The target was a DUF3052 family protein from Streptomyces, and the sequence used may be only one domain of it. The binder was a helical minibinder of 65 residues.

Target sequence: MGYAETMRLRAGQAVREIGADDDTDDEIRDDVRRVTGRELLDDTSEEVADAVLWWWREGDGDLVSELTDEAGPLVEGGSIWVLTPRQGKPGHIPVLEMAELADDAGLRVRVATPLGSWTGHDLYRP

Starting binder: QEEEEEEIDRELRRFLEIAENSDDPELRRAYRLFKQLMEDADEDEEAKQIQKELLLEEFKEKFAQ

A model of the two together, with the target as the first chain:
């Protein structure tokens, strides 16, 4: 069905977007806006997010450090969706490697699922 | 269809046995995290099956080289 429903997003949820660039999938972004009924929060917003939509490619930086910073203000039960390029594309990160990075940040991967040309990883604070 | 799902499970089990029995701490960590990932999946059996297929595809790609 739709991308936002696959990510378990609901109407009214505040979703922060990180790492958007020329390679992002506008259909995913548009579906999140449509289902939540809200614009995505950027890095200037002080609003507490219910979920994070994070476009990440291998080489973008220190994911563990950035996850640690982002997990702190996340609502209880919230999700950090880290989207990486699909297998075979530049910047892809294997699911088990993502699980190791999450573990280093004190998080767990609840599920990993295809989202178009990206792979989504639902990270949460256990 | 059931035969494909059973084959996927069998292949994943082989990877897990290698990782579980390894002297390499990184493989034992991978085993633990994989088990957690499969146990943390919610009640959605379809999502769990999609996740298994994704992980197996990653395993096959690595060894097909």
């Amino acid at each position: 069905m739709g991308y936002a429903e696959t990510m378990r997003l609901r109407a009214g949820q505040a979703v922060r977007e990180i790492g958007a660039d020329d390679d992002t999938d506008d259909e995913i972004r548009d579906d999140v806006r449509r289902v939540t009924g809200r614009e995505l929060l950027d890095d200037t917003s002080e609003e507490v997010a219910d979920a994070v939509l994070w476009w990440w490619r291998e080489g973008d930086g220190d994911l563990v450090s950035e996850l640690t910073d982002e997990a702190g203000p996340l609502v209880e039960g919230g999700s950090i969706w880290v989207l990486t390029p699909r297998q075979g594309k530049p910047g892809h990160i294997p699911v088990l490697e993502m699980a190791e990075l999450a573990d280093d940040a004190g998080l767990r991967v609840r599920v990993a699922t295809p989202l178009g040309s990206w792979t989504g990883h639902d990270l949460y604070r256990p | 269809q059931e035969e494909e799902e059973e084959e996927i499970d069998r292949e994943l089990r082989r990877f897990l046995e290698i990782a579980e029995n390894s002297d390499d701490p990184e493989l034992r960590r991978a085993y633990r995290l994989f088990k957690q990932l499969m146990e943390d999946a919610d009640e959605d059996e379809e999502a769990k099956q999609i996740q298994k297929e994704l992980l197996l595809e990653e395993f096959k790609e690595k060894f097909a080289q």

The site on the target combined a helix carrying V95, L96, A99, E100, D103 and D104 with a strand running from R108 to P114. Nearby strand residues T119 and Y124 and loop residues R8, Q87, H92 and P94 completed it. The starting binder met this surface with its second and third helices.

All structures and binding effects here came from computation, with no experimental measurement. Each mutant was built on the current lead, the best design up to that point, and compared with it.

## Mutant 1: R32Y and L37A

When R32Y and L37A went into the binder, predicted affinity for the target fell. Both positions were on helix 2, where R32 had formed a salt bridge with the target's D103 and L37 had rested against its V109.

The mutant could not be placed reliably on the target, so there were no new contacts to interpret. Tyrosine lacks arginine's positive charge, and alanine lacks most of leucine's hydrophobic surface. Either loss could have mattered, but the two were not tested separately. The starting design remained the lead.

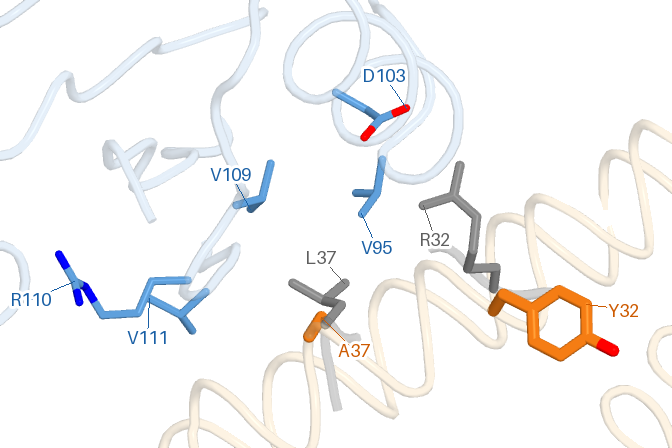
R32Y and L37A near the target's V95, D103, V109, R110 and V111, with old side chains in gray, new ones in orange and target residues in blue. Each close-up shows one of several predicted models, with close polar atoms joined by dashes; a bond that most other predictions lack is treated as absent in the text.

## Mutant 2: E57S

The E57S variant showed improved predicted binding. On helix 3, E57 had hydrogen-bonded to the target's Q87 through its backbone, whereas serine made a hydrogen bond with its side chain.

A short hydroxyl group is a natural partner for a glutamine amide, and it has less flexibility to give up on binding than a long glutamate. That may explain the benefit. E57S was carried forward.

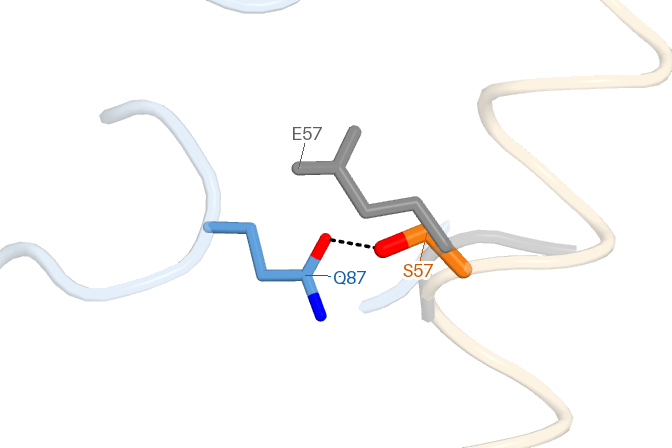
E57S beside the target's Q87.

## Mutant 3: A30Y and D42Q

Think of A30Y with D42Q as roughly neutral for predicted binding. Both were on helix 2. Tyrosine at position 30 lay against the target's L96, as alanine had. D42 only grazed the target's R8 in the current lead, and glutamine made a hydrogen bond to it.

Elsewhere, the binder's L33 reached L96, while its R29 traded a salt bridge with D103 and its earlier contacts with E100 for a salt bridge to E100. Gains and losses may have cancelled, and neither substitution was kept.

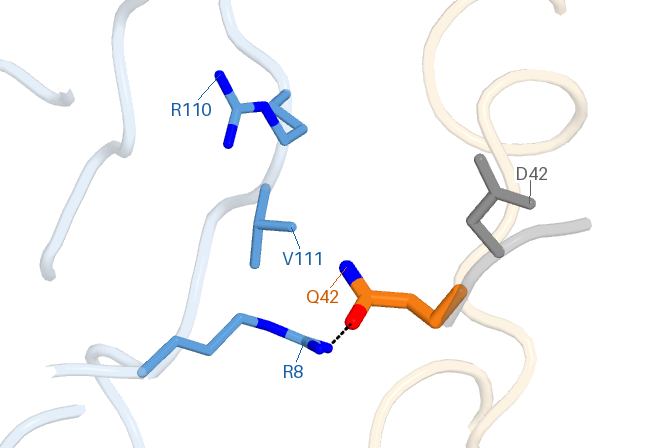
D42Q near the target's R8, R110 and V111, with the old binder laid onto the new pose.

## Mutant 4: I50M

Under I50M, predicted affinity went down. Isoleucine at this helix 3 position had sat against the target's P114, and methionine did the same. The visible loss was elsewhere, where the binder's F34 came away from the target's L96.

The longer side chain may have nudged the binder out of its best seating, although the local contacts did not show how. The lead kept I50.

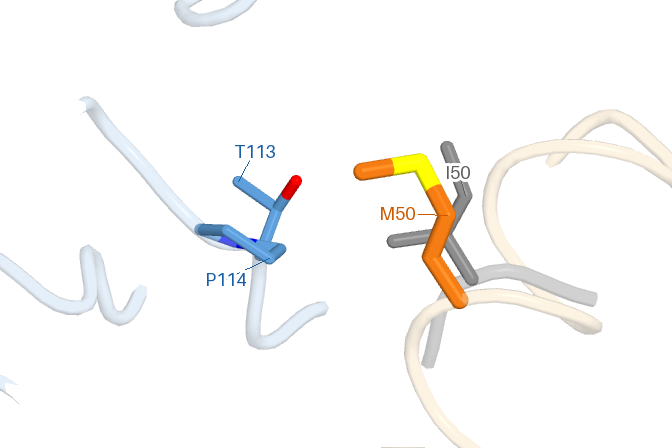
I50M next to the target's T113 and P114.

## Mutant 5: Q51M

The Q51M variant gave a predicted gain in affinity. Q51, on helix 3, had leaned on the target's V111 and hydrogen-bonded to the backbone of A112. Methionine gave up that bond and made nonpolar contact with both residues. The binder's D44 also picked up a salt bridge to the target's R8.

Valine and alanine side chains offer a greasy surface, so covering them was probably worth more than the lost hydrogen bond. Q51M joined E57S in the lead.

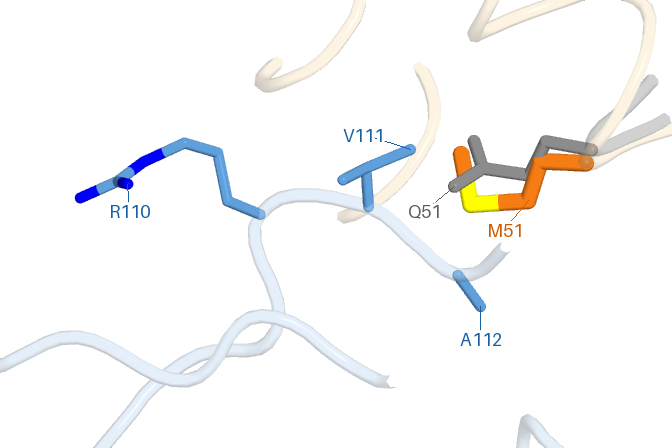
Q51M against the target's R110, V111 and A112.

## Mutant 6: E26L

Here's my read on E26L: probably a large loss in affinity. E26, on helix 2, had been close to the target's E100, an apparently unfavorable pairing of negative charges. Leucine removed that pairing but hardly reached E100, and the binder's D40 lost its hydrogen bond to the target's Y124.

These contacts did little to explain such a large drop. Glutamate near the start of a helix can stabilize it, so E26 may have been supporting the binder's own structure. It stayed in the lead.

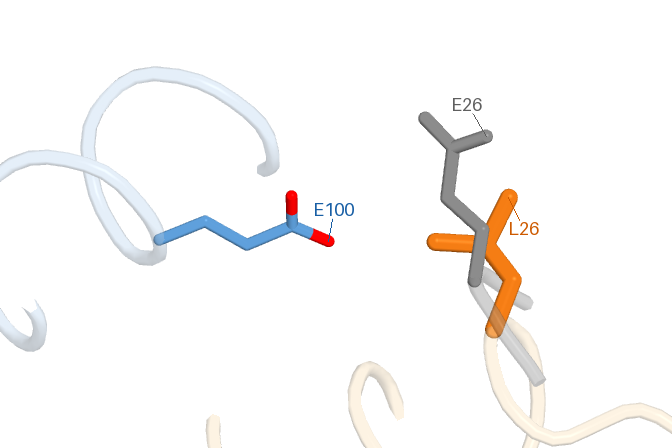
E26L near the target's E100.

## Mutant 7: I50A

With I50A in the binder, predicted affinity rose. In the current lead, I50 touched the target's T113 and P114, while alanine touched only T113. Meanwhile, the binder's D40 settled against R108 and its D42 formed a salt bridge with R8. Its R29 moved to a salt bridge with E100, giving up those with D103 and D104 and a hydrogen bond to the E100 backbone.

Taken with I50M, this suggested that bulk at position 50 got in the way. Alanine also favors helices, and it may have let the binder sit more comfortably along the strand. I50A was carried forward.

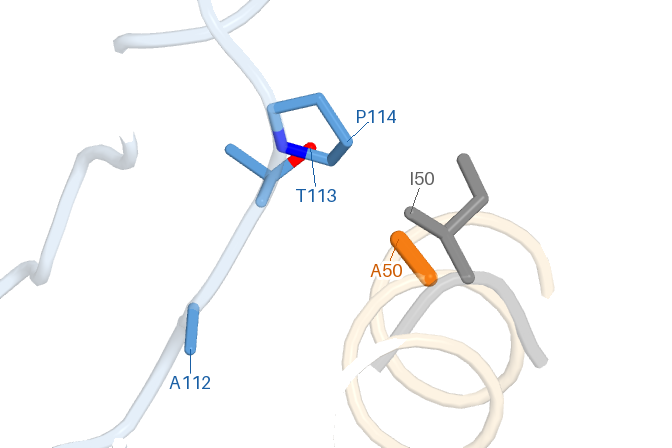
I50A beside the target's A112, T113 and P114.

## Mutant 8: E43V

The E43V variant showed sharply reduced predicted binding. E43, in the loop between helices 2 and 3, had no consistent contact with the target. Valine reached the target's R110 and V111, but the binder's neighboring D42 and D44 both lost their salt bridges to R8. The backbone hydrogen bond between D42 and R110 went too.

My inference is that the branched, hydrophobic side chain repositioned the loop at the expense of its polar contacts. The substitution was dropped.

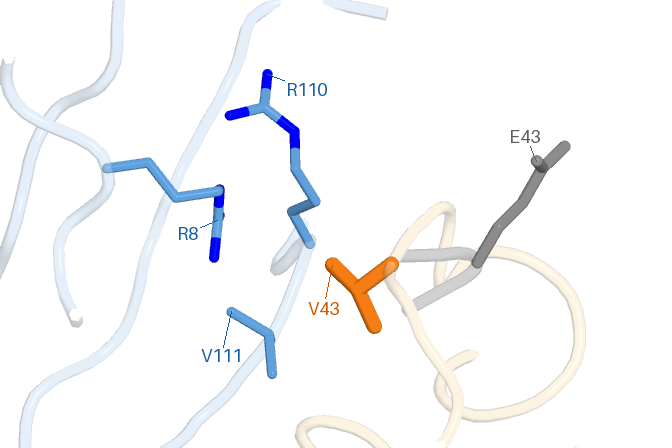
E43V near the target's R8, R110 and V111.

## Mutant 9: D42E and E58N

D42E with E58N amounted to a major downgrade in predicted binding. D42 had held the target's R8 by a salt bridge and R110 by a backbone hydrogen bond. Glutamate, despite having the same charge, made no lasting contact.

On helix 3, E58 had hydrogen-bonded to the target's H92 and the backbone of V95 while lying against P94 and V95. The shorter asparagine kept P94 and bonded to the backbones of V95 and L96, but lost H92 and the packing against V95. Side-chain length may have mattered at either position, and the blame could not be divided. Neither substitution was kept.

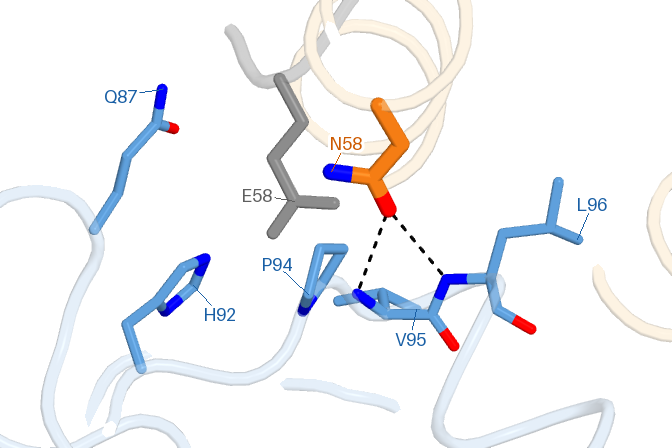
E58N among the target's Q87, H92, P94, V95 and L96.

## Mutant 10: E26M

Under E26M, predicted affinity dropped steeply. Neither glutamate nor methionine had a stable contact with the target in this lead. Farther along helix 2, however, D40 left the target's R108, and D42 lost its hold on R8 and R110.

Both hydrophobic replacements at position 26 had now fared badly. That fit an indirect role for the glutamate, perhaps in the binder's shape or charge balance, but the contacts gave no direct explanation. E26 was retained.

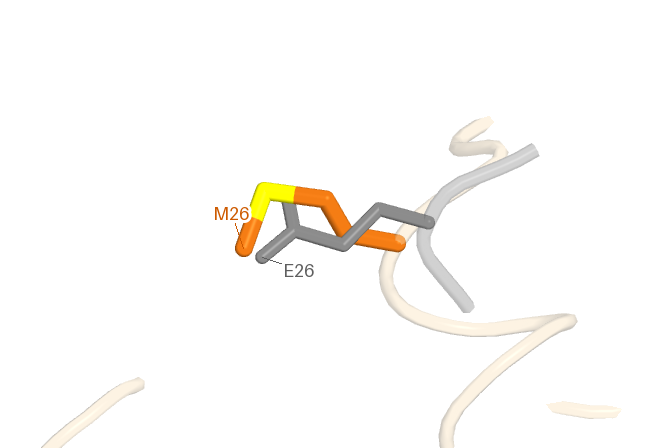
E26M, with no target residue close enough to be drawn.

## Mutant 11: E39A and L54M

The variant with E39A and L54M came out about level in predicted affinity. Position 39, on helix 2, did not engage the target as either residue. On helix 3, L54 had covered the target's V95, A112, T113 and P114, and methionine exchanged V95 for T119.

The binder's R29 shifted toward D103, while the D40 packing against R108 and the D42 backbone bond to R110 were lost. It looked like an even trade, though one substitution could have masked the other. The lead was unchanged.

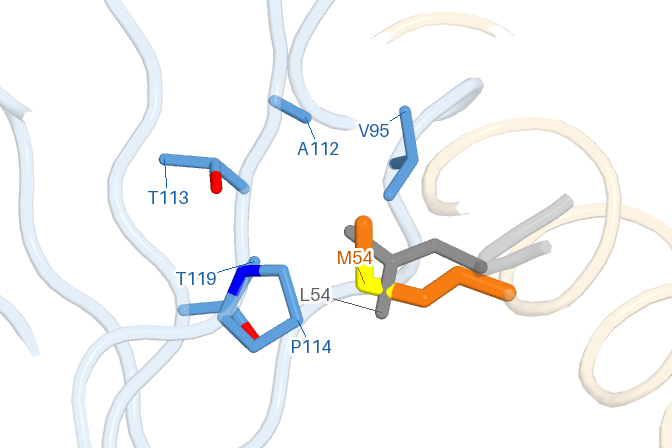
L54M among the target's V95, A112, T113, P114 and T119.

## Mutant 12: D44P and L54M

My read on D44P with L54M is that affinity probably fell a long way. D44, in the binder's loop, had formed a salt bridge with the target's R8. Proline merely brushed R8, and D42 lost its bridge to that arginine as well. M54 kept leucine's partners and added T119.

Since L54M had been tolerated alongside E39A, D44P was the likelier cause. Proline both removes the charge and restricts the backbone, which could distort this loop. The pair was discarded.

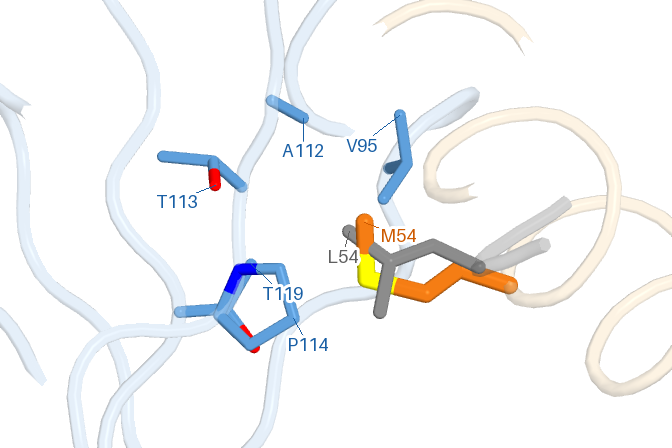
L54M, here made with D44P, near the target's V95, A112, T113, P114 and T119.

## Mutant 13: E6A

When E6A was introduced, predicted affinity held about steady. Position 6 was on helix 1, and neither side chain made a persistent contact with the target. Both residues suit a helix, so there was little reason to expect a difference. The lead kept E6.

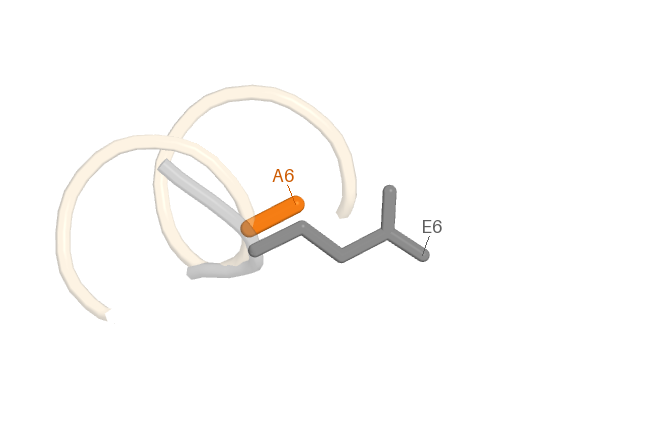
E6A, with no target residue near enough to be shown.

## Mutant 14: A47K

The A47K variant showed weaker predicted binding. A47, early in helix 3, had nestled against the target's V111. Lysine instead reached T6, touching it and hydrogen-bonding to its backbone, and brought a positive charge close to R8.

The binder's D44 lost its salt bridge to R8, and the D40 packing against R108 and the D42 backbone bond to R110 also disappeared. Both charge repulsion and extra bulk could have contributed. A47 stayed.

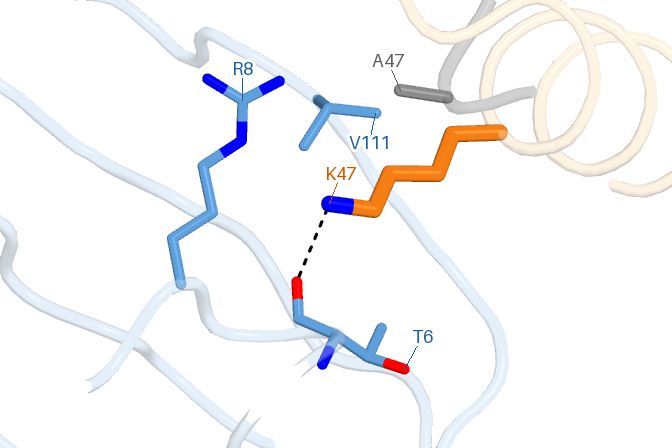
A47K near the target's T6, R8 and V111.

## Mutant 15: A47E

Think of A47E as a severe downgrade in predicted binding. Glutamate kept alanine's contact with the target's V111 and added a salt bridge to R8, which looked attractive locally. As with lysine, though, D40 came off R108 and D42 lost its backbone bond to R110.

Opposite charges had both hurt, so repulsion from R8 could not be the whole story. More likely, a long charged side chain fit poorly beside V111, although the contacts did not explain the size of this drop. The lead again kept alanine.

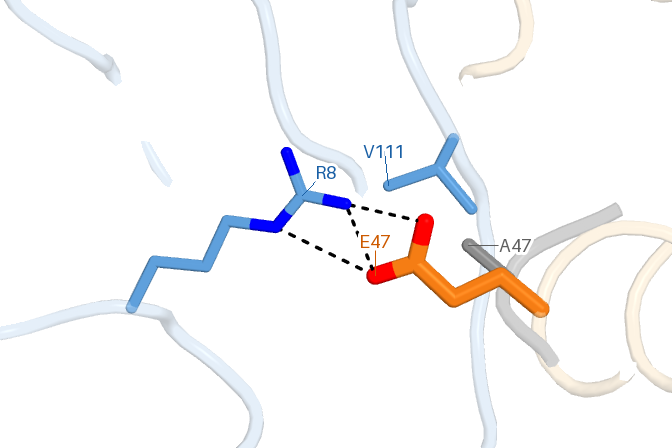
A47E beside the target's R8 and V111.

## Mutant 16: Q1S and L54M

Under Q1S and L54M together, predicted affinity went up. Position 1, at the binder's N-terminus, had no regular contact with the target before or after. M54 lay across the target's A112, T113 and P114, reaching T119 and leaving V95. The binder's R29 swapped its E100 salt bridge for one with D103, and the D40 packing against R108 and the D42 backbone bond to R110 were lost.

These changes closely resembled those of mutant 11, which had been neutral, so the contacts did not account for the gain. Neither substitution was tested alone, and neither can take the credit. Both were carried forward.

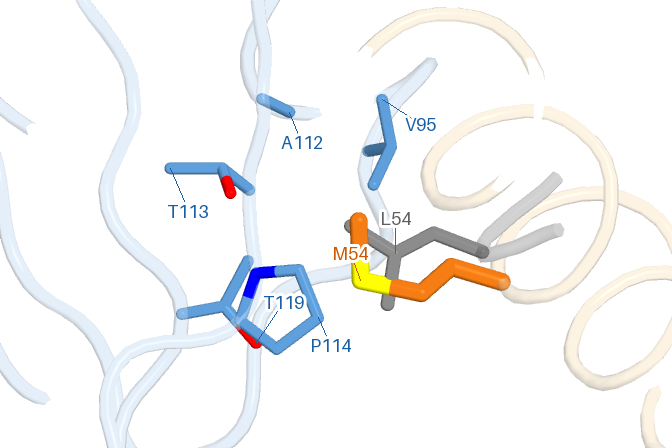
L54M, here made with Q1S, near the target's V95, A112, T113, P114 and T119.

## The resulting design

Mutant 16 was the best design overall, carrying Q1S, I50A, Q51M, L54M and E57S. Its predicted binding was far better than that of the starting binder, and its interface was modelled with confidence.

Final binder: SEEEEEEIDRELRRFLEIAENSDDPELRRAYRLFKQLMEDADEDEEAKQAMKEMLLSEFKEKFAQ

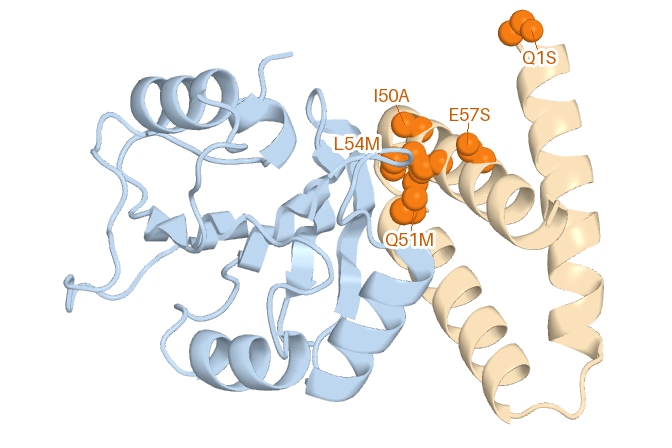
The whole final complex, with the target in pale blue, the binder in pale orange and the side chains that differ from the start as orange spheres.

## What this target wants

The predictions favored a hydrophobic center with polar contacts around it. On binder helix 2, L33, F34 and L37 covered the target's A99, L96 and V109. Positive R29 and R32 met the acidic D103, with R29 also reaching D104, and negative D40 paired with R108 and Y124. Most of these roles were read from the models without individual tests.

On helix 3, the predictions favored alanine at 47 and 50, methionine at 51 over the target's V111 and A112, and serine at 57 facing Q87. Leucine or methionine at 54 covered the strand, L55 and F59 met V95 and L96, and E58 reached H92 and the V95 backbone.

The predictions argued against long side chains at 47 and 50, hydrophobic replacements for E26, and disturbing the acidic stretch from D42 to D44. They also disfavored changing R32 and L37 together, or D42 and E58 together. A new contact was not enough by itself: E43V and A47E both gained local contacts, yet displaced others and were predicted to bind much more weakly.